Engineer: The target is an archaeal KEOPS complex Pcc1-like subunit: MAGALEANSTIELTFRNFETARIVHDSLKPEELLPKGTRVEVKINLRKNNLSLDINAKDTAALRATINSFLRWVAVARDMTKV

The starting binder is a nanobody, numbered sequentially: QVQLVESGGGLVQAGDSLRLSCAASGRTFSNYLMGWFRQALGKEREFVAVIIWSTGSTYYTDSVKGRFTISRDNAKNTVYLQMNSLKPEDTAVYYCARAEFGRPLGQPGAGGEIYWGQGTQVTVSS

This is the structural model for those sequences.
Amino acid sequence: MAGALEANSTIELTFRNFETARIVHDSLKPEELLPKGTRVEVKINLRKNNLSLDINAKDTAALRATINSFLRWVAVARDMTKV
Amino acid sequence: QVQLVESGGGLVQAGDSLRLSCAASGRTFSNYLMGWFRQALGKEREFVAVIIWSTGSTYYTDSVKGRFTISRDNAKNTVYLQMNSLKPEDTAVYYCARAEFGRPLGQPGAGGEIYWGQGTQVTVSS
């Protein structure tokens, strides 16, 4: 796992209110428990209305794919809560 | 791919109760959101309630808290909205919605979609 090339990123997202942030967090949190052998590791933390995604991937392609997937999922979950 | 069928709408008087049902058919994942939205005539569609399927956690818009309860039946792949103490302001078409997160994380092309039902009319007269 630990190799010559690793890619990581931290993404912080701020939501308008605590309820939206909580819903998005709770929707995505199960994905933190990815099966062994996946090319990525993700930590999802919530503080008030700020969601933090810490992504560690084996290479930049895996990192990019994971960022895109999570941001898409964030958008979908947020849209389910819009008024 | 996923079909949502709402039922349970109708005409009632203020103070009455109704229970809406939304049955989902098709592919299922263990992590998705289901919920209810409503659209009154001439207004934008608004969020009412949502349940996170995997955990059972529930969330409500302020105007329905204490009166509406969202629940689920895992065996029937169905979500319910129990609406108590109905008010004329609750009159709307109620839509069921389901957000699925698609492919497993870390794979190319992973993403979610929101599926909508056709809606069921709820009319509350004074």

Analyst: All structures and outcomes here are computed, and none has been tested experimentally.

Engineer: The first mutant has A97S and A99F in the nanobody's CDR3, where both alanines rest against the target's Met80. Is predicted binding tighter or looser?

Analyst: Looser, with no reliable placement on the target. Serine may be too polar beside methionine, or phenylalanine too bulky. The start remains the working design.

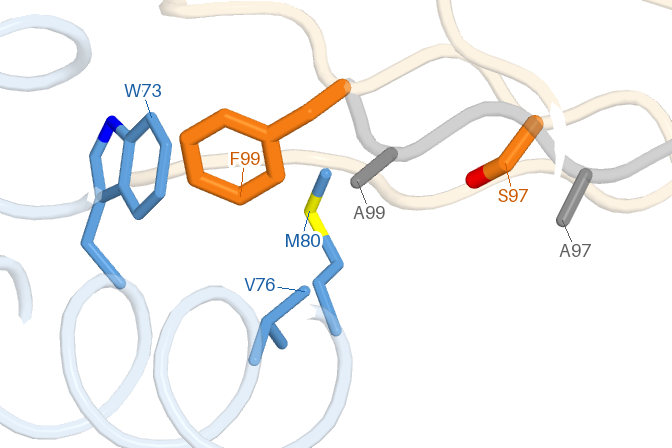
A97S and A99F near the target's Trp73, Val76 and Met80, with old side chains gray, new ones orange and target residues blue. These views use one predicted model apiece and draw its polar contacts as dashes; the discussion ignores those that don't recur across predictions.

Engineer: Also in CDR3, Gly112 hydrogen-bonds through its backbone to target Arg72, and Ile114 meets target Val76 and Met80. How would you describe the impact of G112L with I114V?

Analyst: Strongly negative, in the prediction, and the binding mode becomes uncertain. Leucine could crowd the loop, while valine offers less hydrophobic surface.

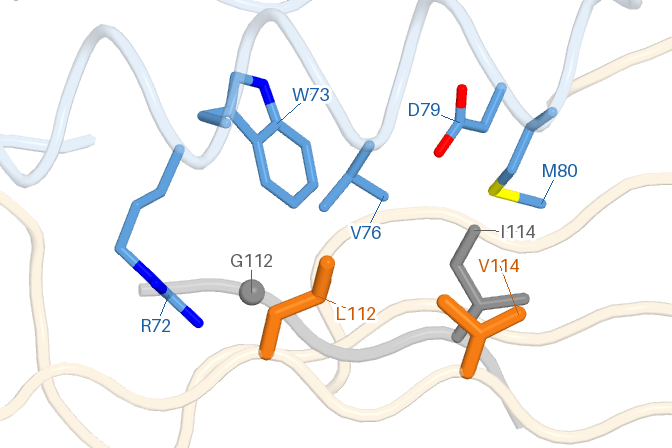
G112L and I114V near target Arg72, Val76 and Met80.

Engineer: Would G112Y alone, at that same glycine bonded to Arg72, be preferred over the working design?

Analyst: No, the working design is predicted to bind better. The mutant finds no dependable pose, suggesting little room for a ring here.

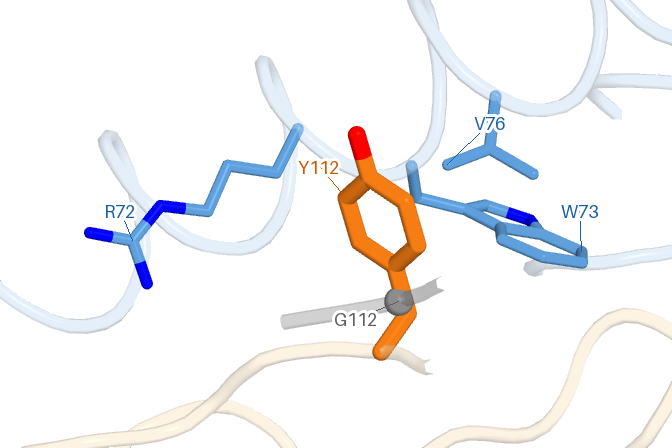
G112Y near target Arg72, Trp73 and Val76.

Engineer: Ile52 in CDR2 lies against target Asp26, and Phe101 in CDR3 against target Trp73. Tighter or looser after I52T and F101L?

Analyst: Tighter, as modelled, so this becomes the working design. Thr52 and binder Val50 meet target Ile23, Leu101 keeps Trp73, and binder Ser54 bonds to the Asp26 backbone, although binder Tyr59 and Gly112 lose hydrogen bonds. Smaller side chains may let the loops settle better, but neither substitution can take sole credit.

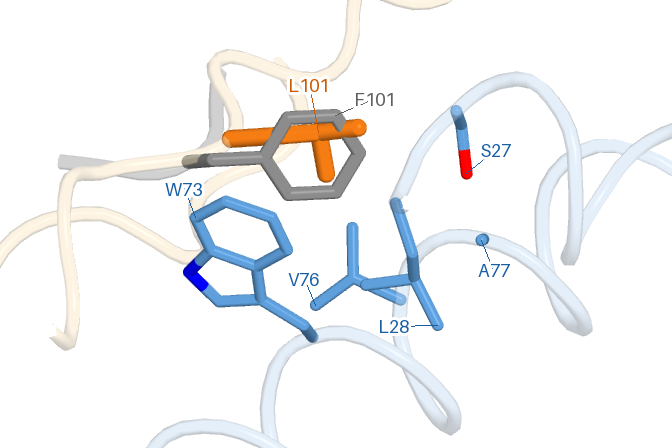
F101L near target Ser27, Leu28 and Trp73.

Engineer: Thr52 now touches target Ile23, and Ala97 still touches Met80. What impact do T52V and A97D have?

Analyst: A very negative one, most likely, with no credible complex predicted. Burying aspartate against methionine is probably costly, though losing the threonine hydroxyl could also matter.

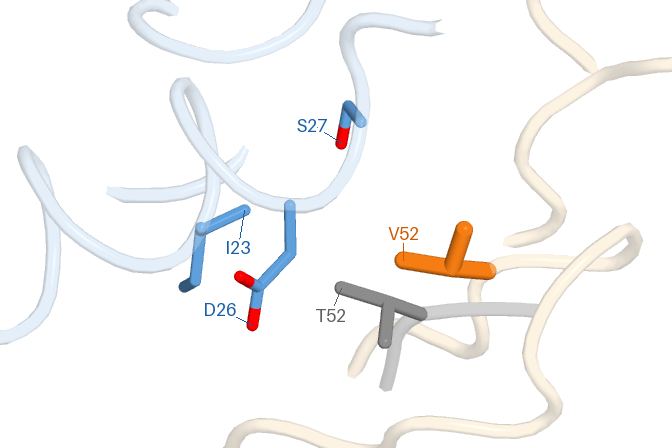
T52V near target Ile23, Asp26 and Ser27.

Engineer: Ser54 in CDR2 bonds to the target's Asp26 backbone and contacts its Pro30, while Ile114 covers Val76 and Met80. Would S54T with I114T be preferred?

Analyst: No, it is expected to bind less well. Thr54 keeps both interactions, but Thr114 only grazes its partners, so weaker hydrophobic packing is the likelier cause.

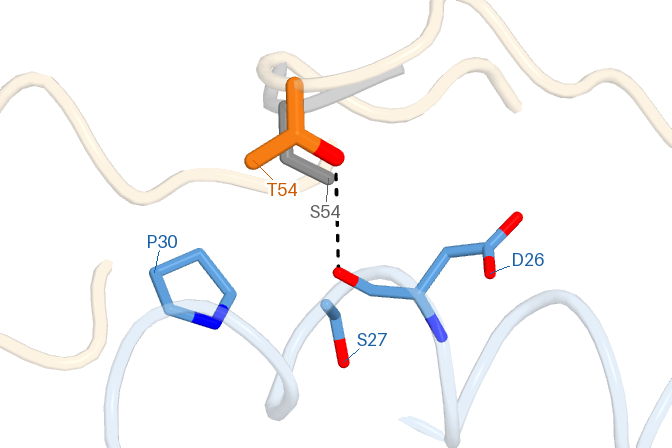
S54T near target Asp26, Ser27 and Pro30.

Engineer: Gly109 in CDR3 just brushes target Arg72. Tighter or looser after G109P?

Analyst: Predicted tighter, and it joins the working design. Proline still only brushes Arg72, and binder Leu105 loses target Glu31, so contacts don't explain the gain. Proline may stiffen the loop in a useful shape.

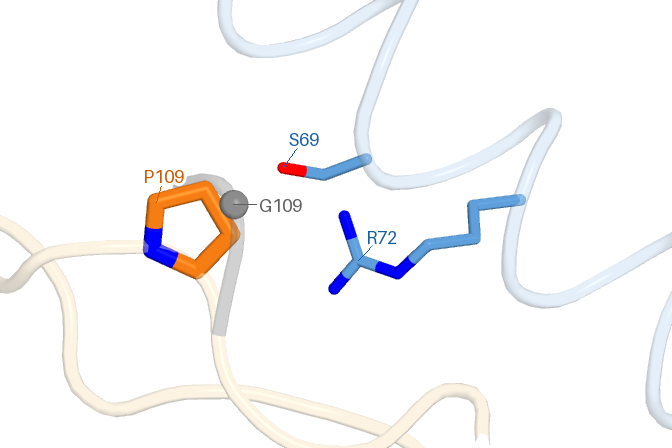
G109P near target Ser69 and Arg72.

Engineer: Gly35 in CDR1 lightly touches target Met80, and Gly112 now skims target Arg72, Trp73 and Val76. What is the impact of G35S with G112S?

Analyst: Negligible, by prediction, so neither is kept. Ser35 bonds to the Met80 backbone and binder Glu113 forms a salt bridge with Arg72. However, Ser112 makes no lasting contact and some packing on target Ile23, Met80 and Thr81 disappears, perhaps cancelling the gains.

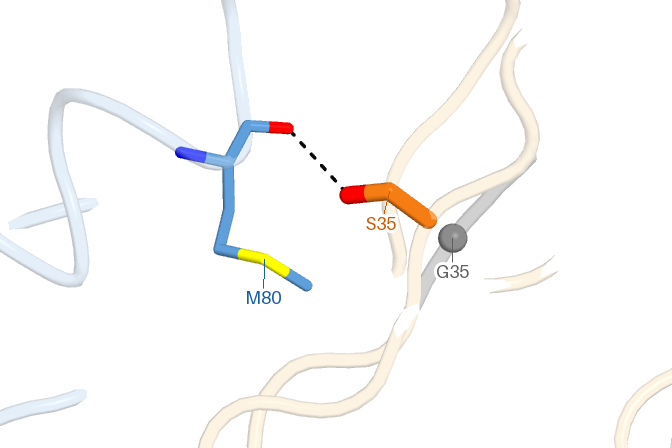
G35S beside target Met80.

Engineer: In CDR3, Gly102 grazes target Glu31 and Trp73, and Glu113 grazes target Val76. Would G102L with E113W be preferred?

Analyst: No, the working design is expected to bind far better. The mutant cannot be placed reliably. Either bulky newcomer could distort the loop.

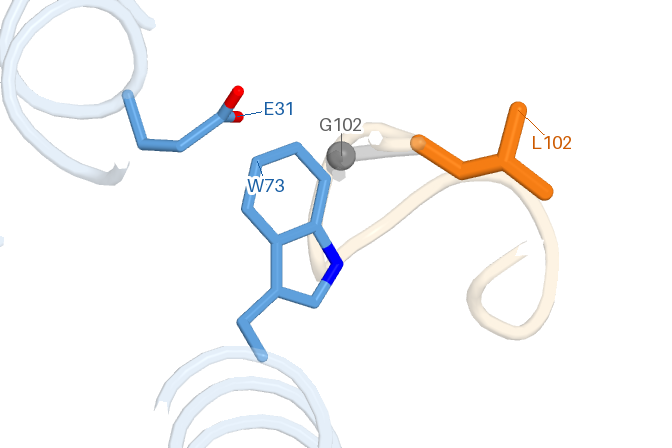
G102L near target Glu31 and Trp73.

Engineer: Leu33 in CDR1 contacts target Ile23, Ala77 and Met80, and Trp53 in CDR2 contacts target Pro30. Tighter or looser after L33V and W53F?

Analyst: Neither, really, in the prediction, and we keep the originals. Val33 retains only Met80, and Phe53 has no consistent partner. Smaller hydrophobic residues seem tolerated despite the lost contacts.

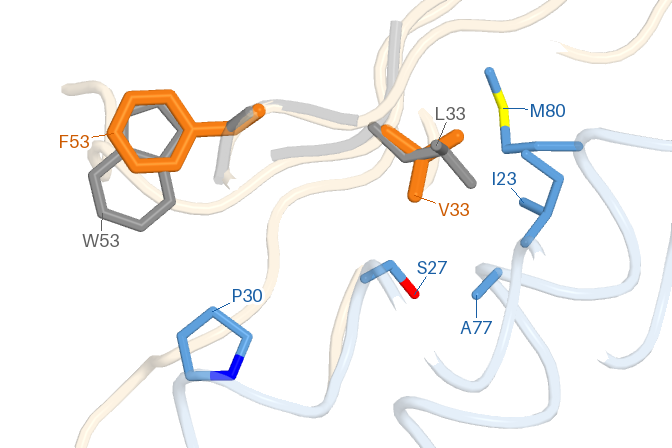
L33V and W53F near target Ile23, Pro30, Ala77 and Met80.

Engineer: Gly106 in CDR3 has no regular contact with the target. How would you describe the impact of G106T?

Analyst: Sharply negative, as computed. Threonine finds no partner either, but binder Pro104 now meets target Glu31, Phe70 and Trp73, and binder Asn31 loses its hydrogen bond to Glu31. The loop may need a backbone shape that glycine adopts more easily.

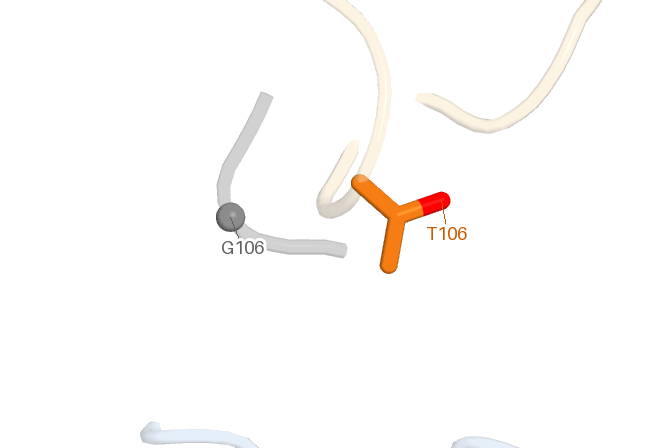
G106T, with the old binder laid onto the new pose and no target residue close enough to draw.

Engineer: Would L33R with G102Y be preferred? Leu33 sits against target Ile23, Ala77 and Met80, and Gly102 at the edge of Glu31 and Trp73.

Analyst: No, predicted binding is much poorer, without a trustworthy pose. Arginine would put charge into a hydrophobic patch, and tyrosine could crowd CDR3.

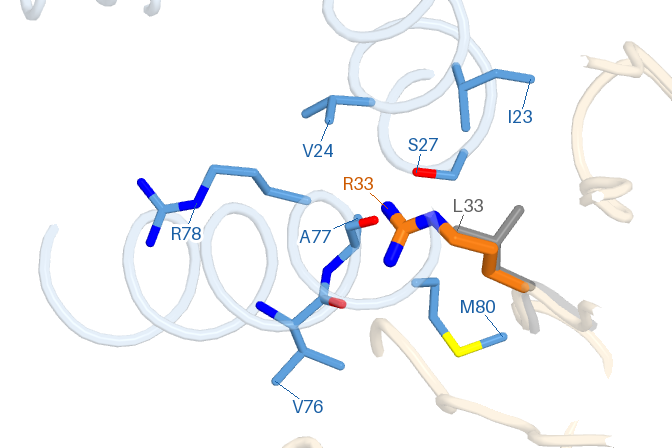
L33R near target Ile23, Ala77 and Met80, with the mutant laid onto the earlier design's pose.

Engineer: In CDR3, Arg103 leans on target Trp73, and Pro109 brushes Arg72. Tighter or looser after R103G and P109G?

Analyst: About equal, as modelled, so the working design stands. Gly103 skims Glu31 and Trp73 and Gly109 loses contact, while binder Leu105 gains Trp73 and Gly106 bonds through its backbone to target Ser69. These gains may offset giving up the proline.

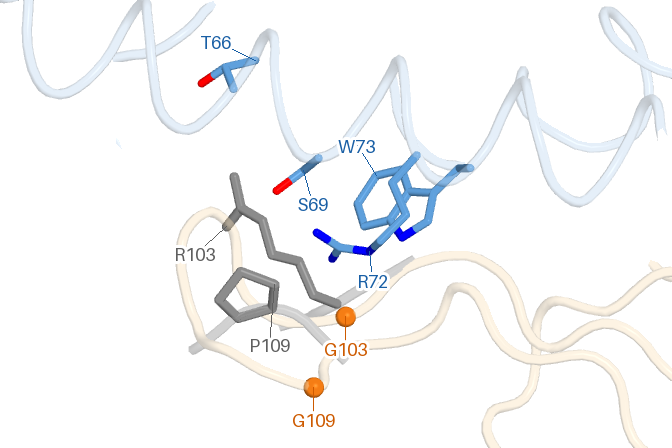
R103G and P109G near target Ser69, Arg72 and Trp73.

Engineer: Asn31 in CDR1 hydrogen-bonds to the target's Glu31 and Ser27 backbone, and Arg103 contacts Trp73. What impact do N31R and R103L have?

Analyst: A large negative one, by prediction. Arg31 forms a salt bridge with Glu31 and reaches Trp73, which Leu103 hardly touches. The pose shifts, separating binder Ser57 from target Asp26 and Val50 from Met80. The new charge pair apparently cannot repay that disruption.

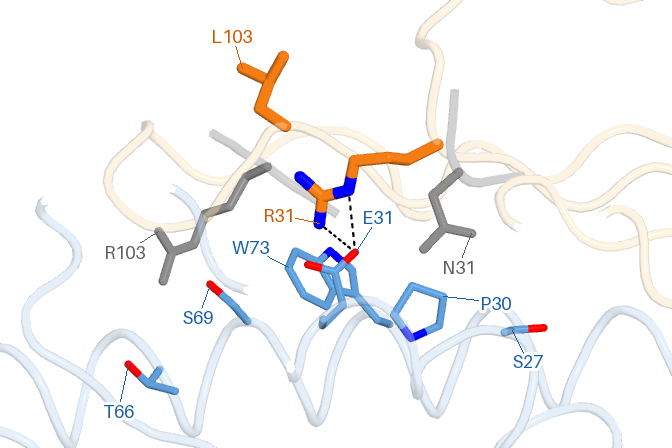
N31R and R103L near target Ser27, Glu31 and Trp73.

Engineer: Would L33R by itself be preferred, replacing the leucine against target Ile23, Ala77 and Met80?

Analyst: No, the working design is predicted to bind far better, and again no convincing pose emerges. This substitution suffices without G102Y. Since valine was tolerated, arginine's charge or length is the likely problem.

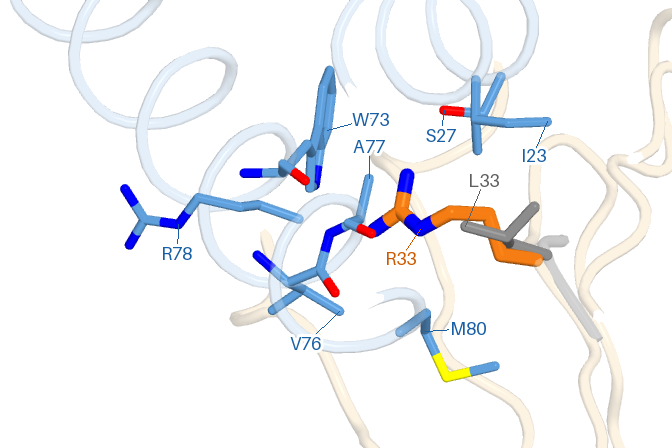
L33R near target Ile23, Ala77 and Met80, with the mutant superposed on the earlier design's pose.

Engineer: Tighter or looser after R103S alone, replacing the arginine on target Trp73?

Analyst: Looser, the prediction says. Ser103 hydrogen-bonds to target Glu31 while binder Asn31 loses its bond there. Binder Leu101 and Pro104 gain backbone bonds, yet trading away the Asn31 interaction may cost more.

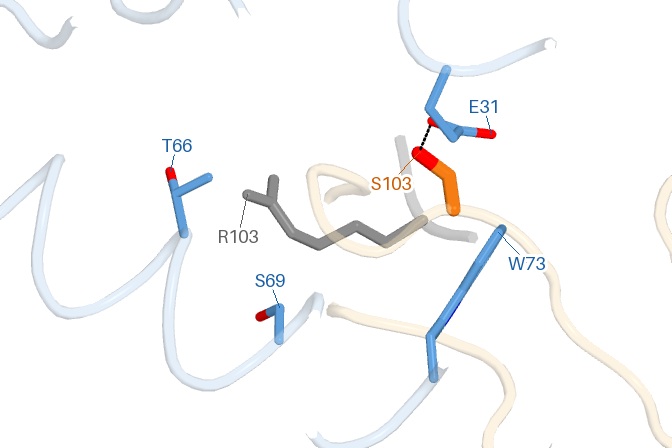
R103S near target Glu31, Ser69 and Trp73.

Engineer: Pro109 grazes target Arg72, and Gly112 grazes Arg72, Trp73 and Val76. What is the impact of P109G with G112A?

Analyst: Negative, most likely. Ala112 is modelled with a backbone bond to Arg72 and firmer contact with Trp73 and Val76, but Gly109 has no partner and binder Leu101 leaves target Ser27. Undoing the helpful proline could explain it, though alanine is not tested alone.

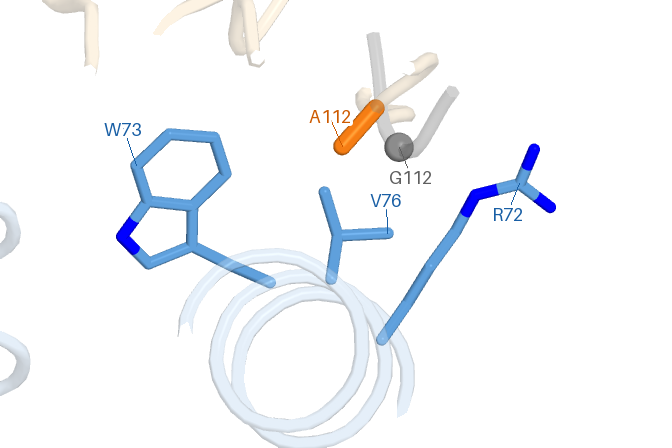
G112A near target Arg72, Trp73 and Val76.

Engineer: Gly35 lightly touches target Met80, and Val50 in CDR2 contacts Ile23 and Met80. Would G35R with V50M be preferred?

Analyst: No, it is expected to bind much more weakly. Arg35 lies against Met80 and bonds to the target backbone there and at Lys82, but Met50 keeps only Ile23. Binder Leu33, Phe37 and Phe47 each lose a contact, so the longer side chains probably disturb the hydrophobic core.

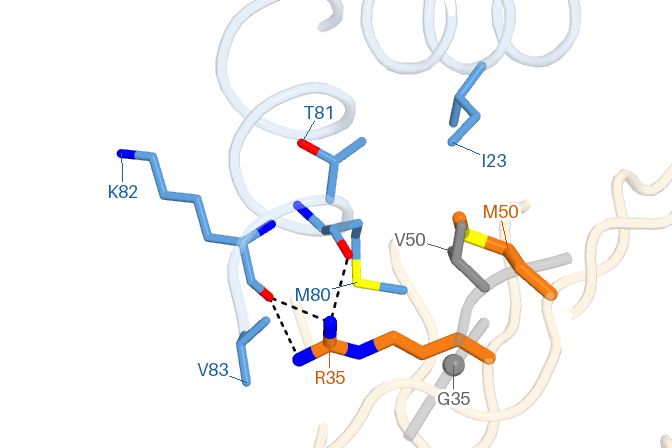
G35R and V50M near target Ile23, Met80 and Lys82.

Engineer: Tyr59 in CDR2 lies against target Glu19, Ile23 and Thr81, and Arg103 against Trp73. Tighter or looser after Y59D and R103G?

Analyst: Tighter, as predicted, and both are kept. Asp59 retains Glu19 and Ile23 and forms a salt bridge with target Lys82, which binder Phe47 now contacts. Gly103 skims Glu31 and Trp73, and binder Leu105 gains target Phe70. Aspartate may also offset binder Lys65 approaching Lys82, but either substitution could drive the gain.

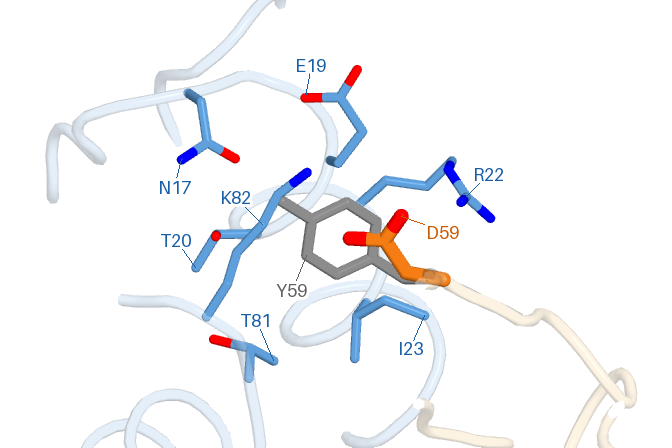
Y59D near target Glu19, Ile23 and Lys82.

Engineer: Which design comes out best overall?

Analyst: This one, carrying I52T, Y59D, F101L, R103G and G109P. It has a confidently modelled interface and is predicted to bind far better than the start: QVQLVESGGGLVQAGDSLRLSCAASGRTFSNYLMGWFRQALGKEREFVAVITWSTGSTDYTDSVKGRFTISRDNAKNTVYLQMNSLKPEDTAVYYCARAELGGPLGQPPAGGEIYWGQGTQVTVSS

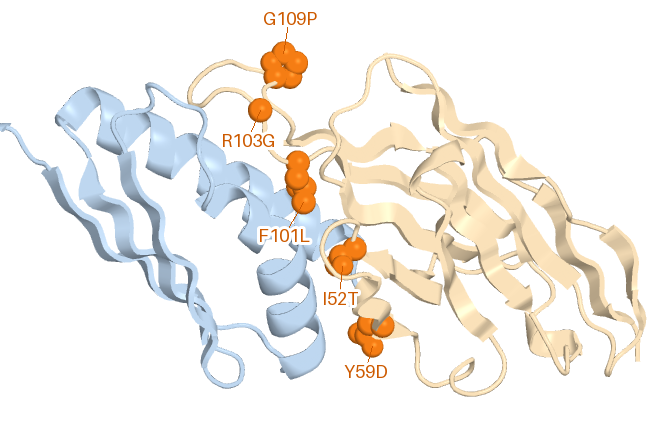
The final complex, with the target pale blue, the binder pale orange and side chains that differ from the start as orange spheres.

Engineer: What does this target want from a binder?

Analyst: The predictions favor hydrophobic cover for its helical face. Target Met80 is surrounded by binder Leu33, Phe37, Phe47, Ala97, Ala99 and Ile114. Binder Val50 and Thr52 meet target Ile23, while Leu101 and Leu105 cover Trp73.

Around that core, they favor short polar side chains on the binder: Asn31 for target Glu31, Ser54 and Ser57 for Asp26, and Asp59 for Lys82. CDR3 does best with proline at 109 and glycines at 102, 103, 106 and 112, though only some of these are tested singly.

They disfavor arginine at binder position 33, threonine at 106 and tyrosine at 112. Paired substitutions also warn against charge, added bulk or weakened packing around Met80, even when new hydrogen bonds appear.